# Reading an antibody interface on an Oscillibacter DUF5348 protein

The target, a DUF5348 domain-containing protein from Oscillibacter: MREGILIPDMQSGRADIHFSSDDCYGGLHCGTTMDIWLNEQWVPTRIEMDSRGWFLVGVQIETLWGQRVRIRW

The starting antibody Fv: VH: EVQLVESGGGLVQPGGSLRLSCAASGFTFGITYLHWVRQAPGKGLEWVSAILTEIGVTYYADSVKGRFTISRDNSKNTLYLQMNSLRAEDTAVYYCARFRRKLGPGIVIKSVWGQGTLVTVSS VL: DIQMTQSPSSLSASVGDRVTITCQASQDIDDELNWYQQKPGKAPKLLIYDADSLETGVPSRFSGSGSGTDFTFTISSLQPEDIATYYCQQSKSKKLTFGQGTKVEIK

Predicted structure:
Amino acid sequence: MREGILIPDMQSGRADIHFSSDDCYGGLHCGTTMDIWLNEQWVPTRIEMDSRGWFLVGVQIETLWGQRVRIRW
Amino acid sequence: EVQLVESGGGLVQPGGSLRLSCAASGFTFGITYLHWVRQAPGKGLEWVSAILTEIGVTYYADSVKGRFTISRDNSKNTLYLQMNSLRAEDTAVYYCARFRRKLGPGIVIKSVWGQGTLVTVSS
Amino acid sequence: DIQMTQSPSSLSASVGDRVTITCQASQDIDDELNWYQQKPGKAPKLLIYDADSLETGVPSRFSGSGSGTDFTFTISSLQPEDIATYYCQQSKSKKLTFGQGTKVEIK
Repeated sequence: MREGILIPDMQSGRADIHFSSDDCYGGLHCGTTMDIWLNEQWVPTRIEMDSRGWFLVGVQIETLWGQRVRIRW
Repeated sequence: EVQLVESGGGLVQPGGSLRLSCAASGFTFGITYLHWVRQAPGKGLEWVSAILTEIGVTYYADSVKGRFTISRDNSKNTLYLQMNSLRAEDTAVYYCARFRRKLGPGIVIKSVWGQGTLVTVSS
Repeated sequence: DIQMTQSPSSLSASVGDRVTITCQASQDIDDELNWYQQKPGKAPKLLIYDADSLETGVPSRFSGSGSGTDFTFTISSLQPEDIATYYCQQSKSKKLTFGQGTKVEIK
């Protein structure tokens, strides 16, 4: 599992994970699974897209950008 | 109307420091990528750095990594570039830019550039 | 890093001529390629995004094509106001890069 920060891509409509200034996941796809850090614990989820944009399944958050996540990579 | 206005350029000696500012109007930063791009006299465009505002993740070209620091003050709607250990090859017009970005289906952020500020690094 | 190589570095053409500029990426960038126009003393202006999509307000004589590593920018009928330097720029990587530029002049 590698930790990072969930970010929008710079120009494309995809989501990505920032690991460091030199390293990103490289563009997420719908159905990609990860854990999100919420309420001092890792919560399993997956990223999907609908007509309102990207979201994490089964997770109630005001914005997904800037959230601490971890992913098998 | 969306505008970006650079300031802080000037003449500085090699090894010196300078801080550039980019004042944004017509939009609040929020979660937005902002960039510095430079152009040496008579030369092409060179991307320098980007920041994802409010979140604070940063990216740098190898030519400036370790010497330049991009930052922002969201309360002042202002982007900064702190330039340290300046070299003659850093002489350029420095542009602040927001690039076109797709936010979702049918939703885009449009490209906006400032008019640039000149930095001259010379003895 | 992804290197962008433009060709030619400069060209001269007559008003009404078809102008073609090419851009080659050092690796596959899908369609994440933009074209900018820069007139002397001015900031760059976006013309084409996603390799072939025309930005709002840009005249239809400008077009782009390609995907992967090889891209083409075309002015179908060169006008006097098109004297500028043109740059391709990839956005596949978080470290963005520009081509070296192509200076377009009127004969």

The site includes strand residues I5, I7, P8, D9, D16, H18 and G66, and loop residues M10, Q11, S12, S21, D22, C24 and W65. Target residues carry no prefix, while H: and L: mark the antibody's heavy and light chains, each numbered sequentially.

All structures and binding effects here are computed estimates that would need experimental confirmation. Each mutant is compared with the parent, the best design up to that point.

## 1. L:L96A

Which is predicted to bind more tightly, the L:L96A mutant or the parent? The parent. In CDR-L3, leucine rests against M10, whereas alanine makes no steady target contact. H:Y59 also loses M10, so the methionine probably has too little nonpolar cover.

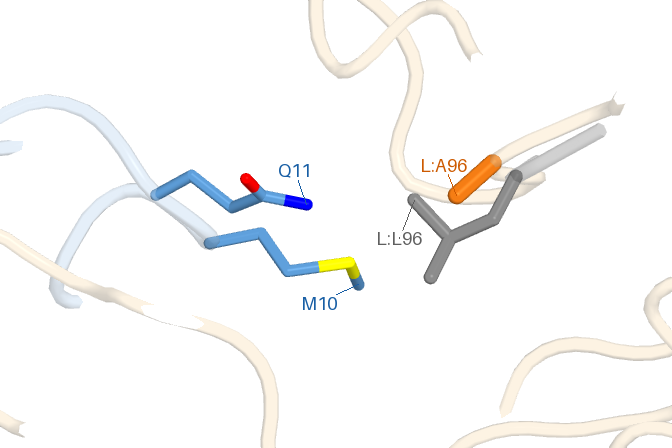
L:L96A near M10 and Q11, with the old side chain gray, the new one orange and target residues blue. Dashes in these pictures mark polar contacts in a single prediction; the discussion ignores those that don't recur across predictions.

## 2. L:L96F

Would L:L96F change predicted binding? Yes, it weakens it. Phenylalanine still touches M10, but H:R101 loses P8. Alongside the alanine result, this suggests that leucine's size and shape matter as well as its hydrophobicity.

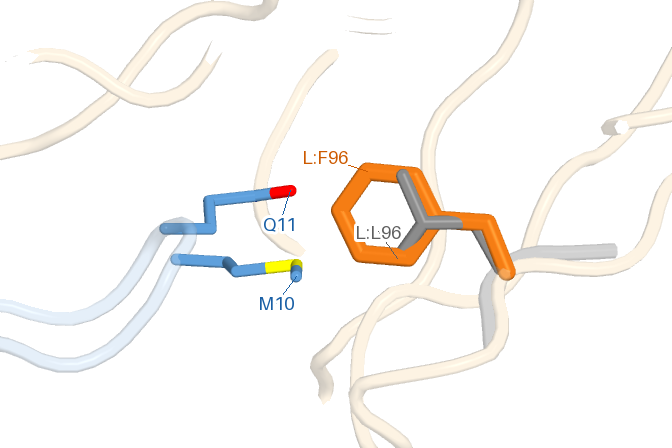
L:L96F beside M10 and Q11.

## 3. H:I31P and H:H35N

Which way do H:I31P and H:H35N shift predicted affinity? Downward. In CDR-H1, proline keeps isoleucine's contact with W65 but loses P8, and asparagine only grazes M10, which histidine lay against. H:Y33 also loses D9, and H:Y59 loses M10. Either replacement could be responsible.

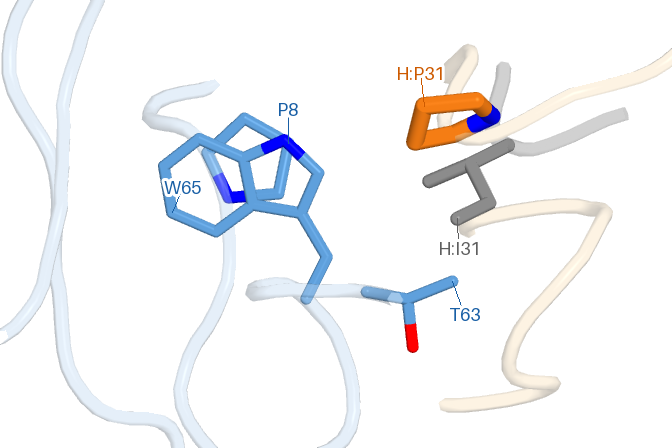
H:I31P with P8, T63 and W65.

## 4. L:S91T and L:K94L

Does the parent or the mutant with L:S91T and L:K94L bind more tightly in the model? The parent, by far, and the mutant cannot be placed reliably. In CDR-L3, serine touches Q11, while lysine forms salt bridges with D9 and D16. Leucine cannot pair with those acids, a plausible cause, though threonine may contribute.

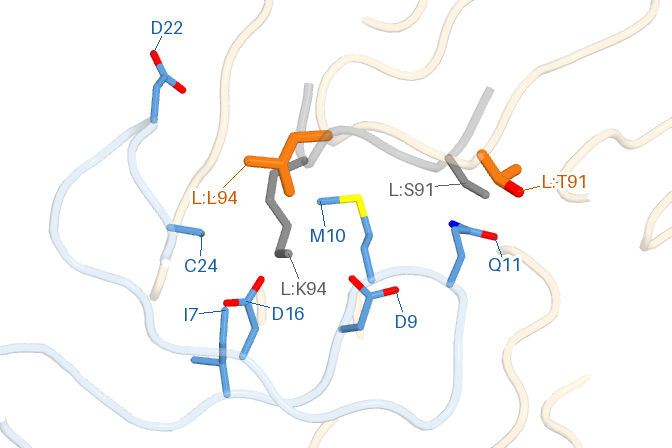
L:K94L and L:S91T around D9, M10, Q11 and D16.

## 5. L:K95E

Would L:K95E alter expected binding? Yes, it becomes much weaker, with no trustworthy binding arrangement. This CDR-L3 lysine forms a salt bridge with D22. Glutamate probably turns attraction into repulsion, beside an acid already close to H:D62.

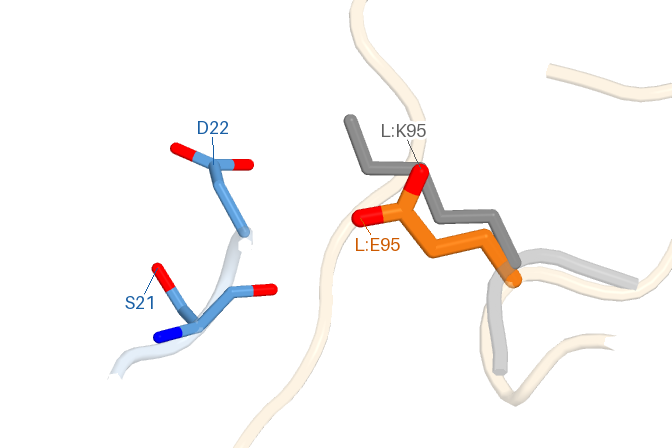
L:K95E laid onto the parent's pose, near S21 and D22.

## 6. H:F99V and H:R101I

Where do H:F99V and H:R101I move predicted affinity? Down. Both CDR-H3 positions lose Q11, although isoleucine keeps arginine's contacts with P8 and M10 and adds D9. The backbone hydrogen bond from H:K102 to Q11 also goes. New contacts, including a hydrogen bond between L:D50 and Q11, apparently do not compensate.

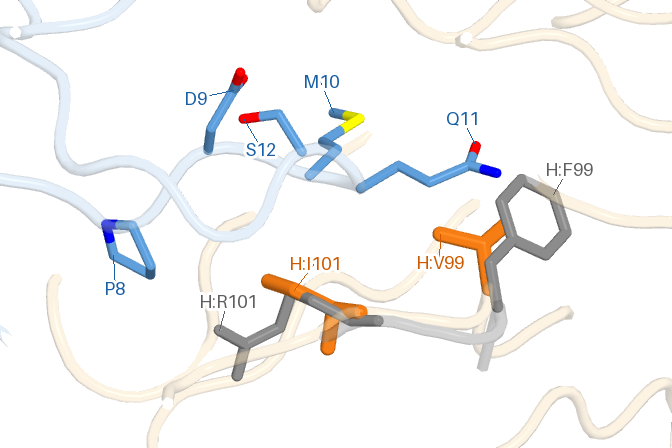
H:R101I and H:F99V along P8 to S12.

## 7. H:V57Q and L:L96Y

Between the parent and the mutant with H:V57Q and L:L96Y, which should bind better? The parent is strongly favored, and the mutant's placement is uncertain. The CDR-H2 valine touches H18, and the leucine touches M10. Larger, more polar side chains may fit these spots poorly, but their effects cannot be separated.

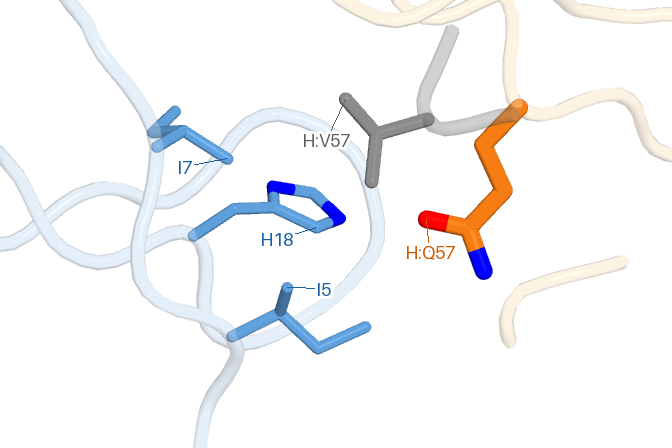
H:V57Q near I5, I7 and H18.

## 8. H:K102P and L:S91G

Would H:K102P with L:S91G make a difference to modelled binding? Yes, it strengthens it, and this mutant becomes the parent. Proline gives up lysine's backbone hydrogen bond with Q11, keeps G13 and adds S12. Glycine only brushes Q11, which gains a hydrogen bond with L:Q89. Proline may stiffen CDR-H3 and glycine may make room, but neither is tested alone.

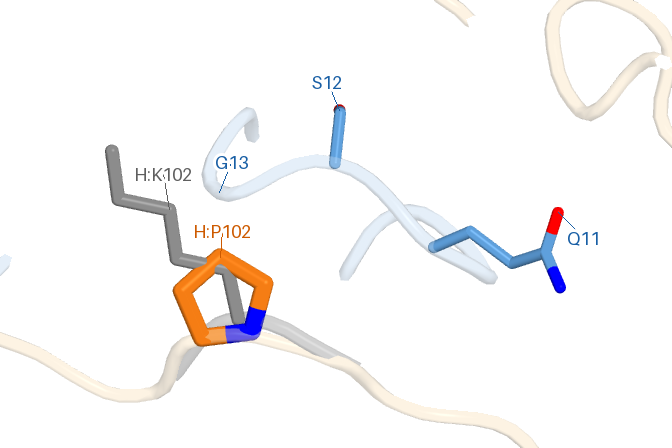
H:K102P beside Q11, S12 and G13.

## 9. H:R101K and H:P102H

In which direction do H:R101K and H:P102H push expected affinity? Downward. Lysine trades arginine's contacts with P8, M10 and Q11 for hydrogen bonds to the backbone of D9 and S12. Histidine loses proline's hold on S12 and G13, and the salt bridge between L:K95 and D22 disappears. The new hydrogen bonds seem not to repay those losses.

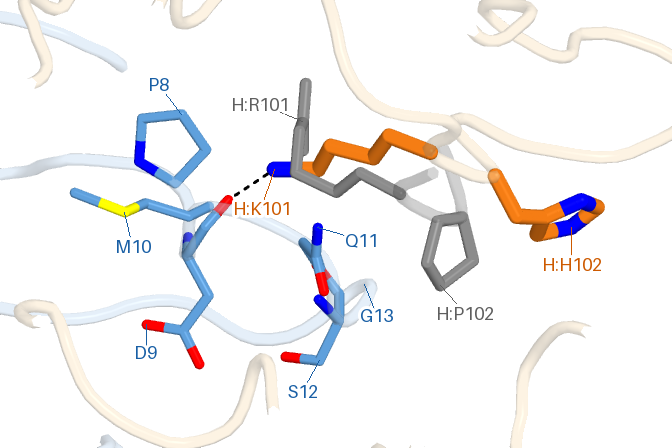
H:R101K and H:P102H along P8 to G13.

## 10. H:I55T and H:V57L

Which has the higher predicted affinity, the mutant with H:I55T and H:V57L or the parent? The parent, by a wide margin. In CDR-H2, isoleucine lies against W65 and G66, while threonine merely skims G66. Leucine keeps H18 and adds I5, but H:Y59 loses S21 and C24. Lost hydrophobic contact with W65 is one likely cost.

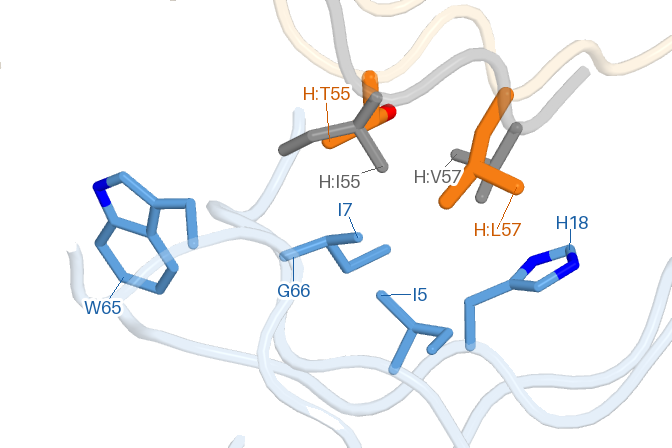
H:V57L and H:I55T among I5, I7, H18, W65 and G66.

## 11. L:K94S

Would L:K94S affect computed binding? Yes, it weakens it greatly. Serine makes a hydrogen bond to the D22 backbone but loses the salt bridges with D9 and D16 and the contacts with M10 and C24. Lysine appears to serve twice, with a charged tip for the acids and a carbon chain for packing.

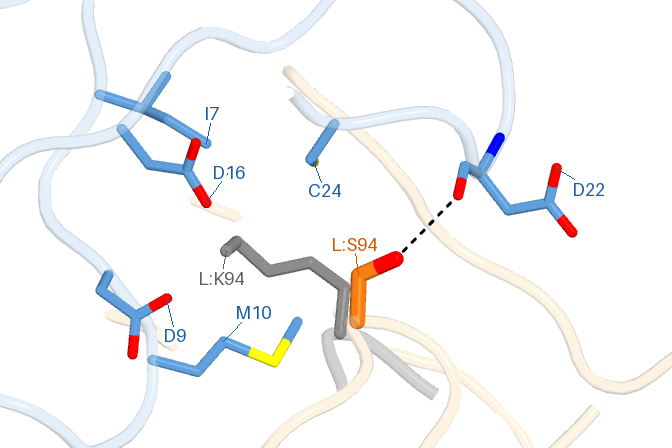
L:K94S with D9, M10, D16, D22 and C24.

## 12. H:I55S

Which way does H:I55S send predicted affinity? Sharply down. Serine loses W65 and only faintly reaches I5 and G66, while H:Y33, H:Y59 and H:F99 shed contacts elsewhere. This lone replacement supports the inference from threonine: the tryptophan needs a substantial nonpolar neighbor.

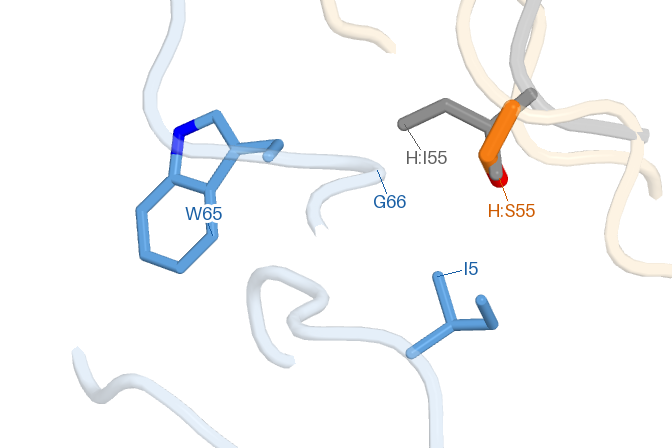
H:I55S near I5, W65 and G66.

## 13. H:Y33W

Is the H:Y33W mutant or the parent expected to bind more tightly? The mutant, which becomes the parent. Like tyrosine, tryptophan touches M10 and hydrogen-bonds to the P8 backbone. It trades packing against P8 and D9 for contact with I7 and a hydrogen bond to the D9 backbone. The broader ring probably suits the nonpolar I7 and M10.

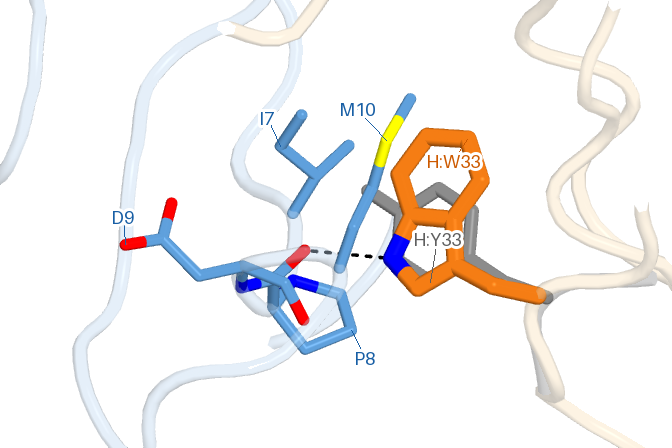
H:Y33W with I7, P8, D9 and M10.

## 14. H:T32I and H:R101A

Would H:T32I with H:R101A change predicted binding? Yes, it tightens it, and both replacements pass into the parent. CDR-H1 position H:32 has no steady target contact before or after, and alanine keeps only Q11 of arginine's partners. H:V57 gains I7, H:P105 gains R52 and L:K94 packs against D9, while H:W33 loses its hydrogen bond to D9. The interface may settle differently, but the contacts do not clearly explain the gain.

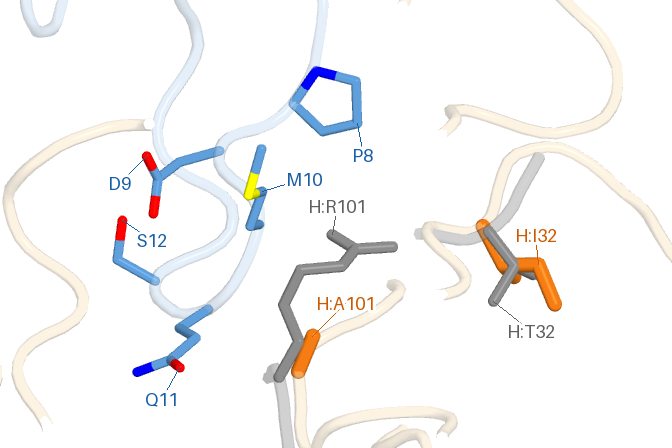
H:R101A and H:T32I with P8 to S12.

## 15. H:L52G and L:L96N

How do H:L52G and L:L96N shift expected affinity? Steeply downward, with no dependable model of the complex. The CDR-H2 leucine covers I7 and P8, and the CDR-L3 leucine meets M10. Removing one side chain and making the other polar probably strips hydrophobic support from both spots.

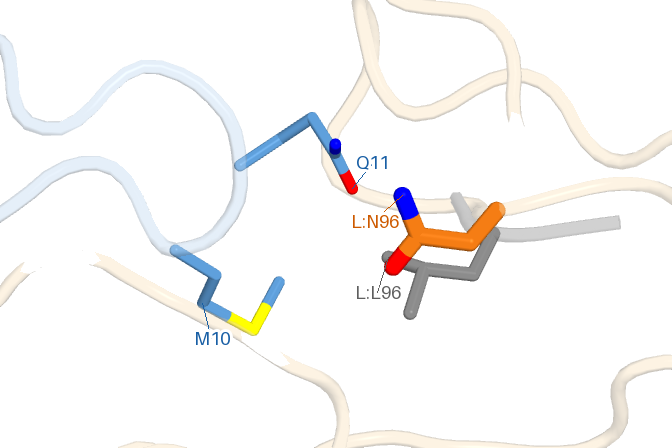
L:L96N near M10 and Q11.

## 16. H:V57T and H:P102Q

Which binds more tightly in the model, the parent or the mutant with H:V57T and H:P102Q? The parent. Threonine keeps H18 but loses I7, plausibly because a hydroxyl replaces a methyl group. Glutamine trades S12 for G13 and restores the backbone hydrogen bond with Q11, so that bond alone does not ensure improvement.

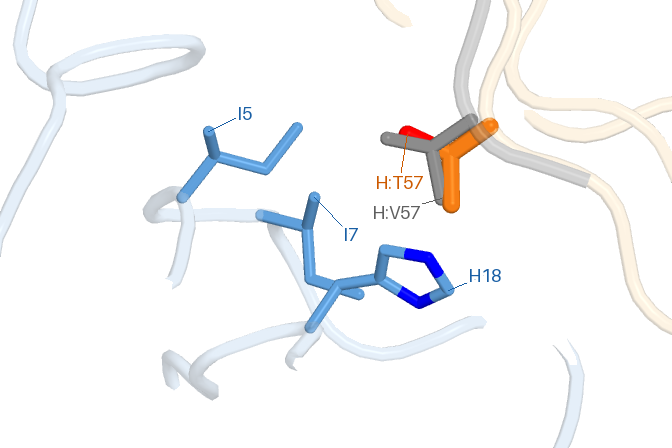
H:V57T beside I5, I7 and H18.

## The resulting design

The best design is mutant 14, carrying H:T32I, H:Y33W, H:R101A, H:K102P and L:S91G. It is predicted to bind far better than the start, with a confidently modelled interface.

Its sequence: VH: EVQLVESGGGLVQPGGSLRLSCAASGFTFGIIWLHWVRQAPGKGLEWVSAILTEIGVTYYADSVKGRFTISRDNSKNTLYLQMNSLRAEDTAVYYCARFRAPLGPGIVIKSVWGQGTLVTVSS VL: DIQMTQSPSSLSASVGDRVTITCQASQDIDDELNWYQQKPGKAPKLLIYDADSLETGVPSRFSGSGSGTDFTFTISSLQPEDIATYYCQQGKSKKLTFGQGTKVEIK

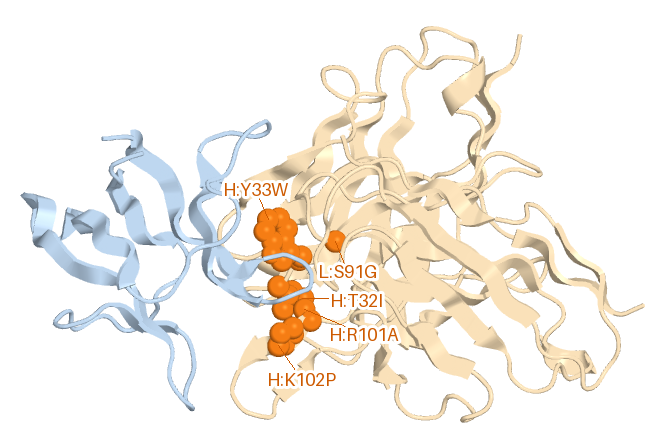
The whole final complex, with the target pale blue, the binder pale orange and side chains that differ from the start as orange spheres.

## What this target wants

The predictions favor well-fitted hydrophobic cover: tryptophan at H:33 for I7 and M10, leucine at L:96 for M10, and isoleucine at H:55 for W65. H:L52 and H:V57 extend that cover over I7, P8 and H18, though they are changed only in pairs. H:H35 and H:Y59 help surround M10.

They also favor lysines facing the acids, with L:K94 at D9 and D16, and L:K95 at D22. Around Q11 and S12, they prefer compact residues, namely H:A101, H:P102 and L:G91, each introduced alongside another replacement.

The models argue against small polar residues at H:55, shrinking or enlarging L:96, and removing or reversing the charge of either lysine. An extra hydrogen bond is not expected to make up for lost packing and salt bridges.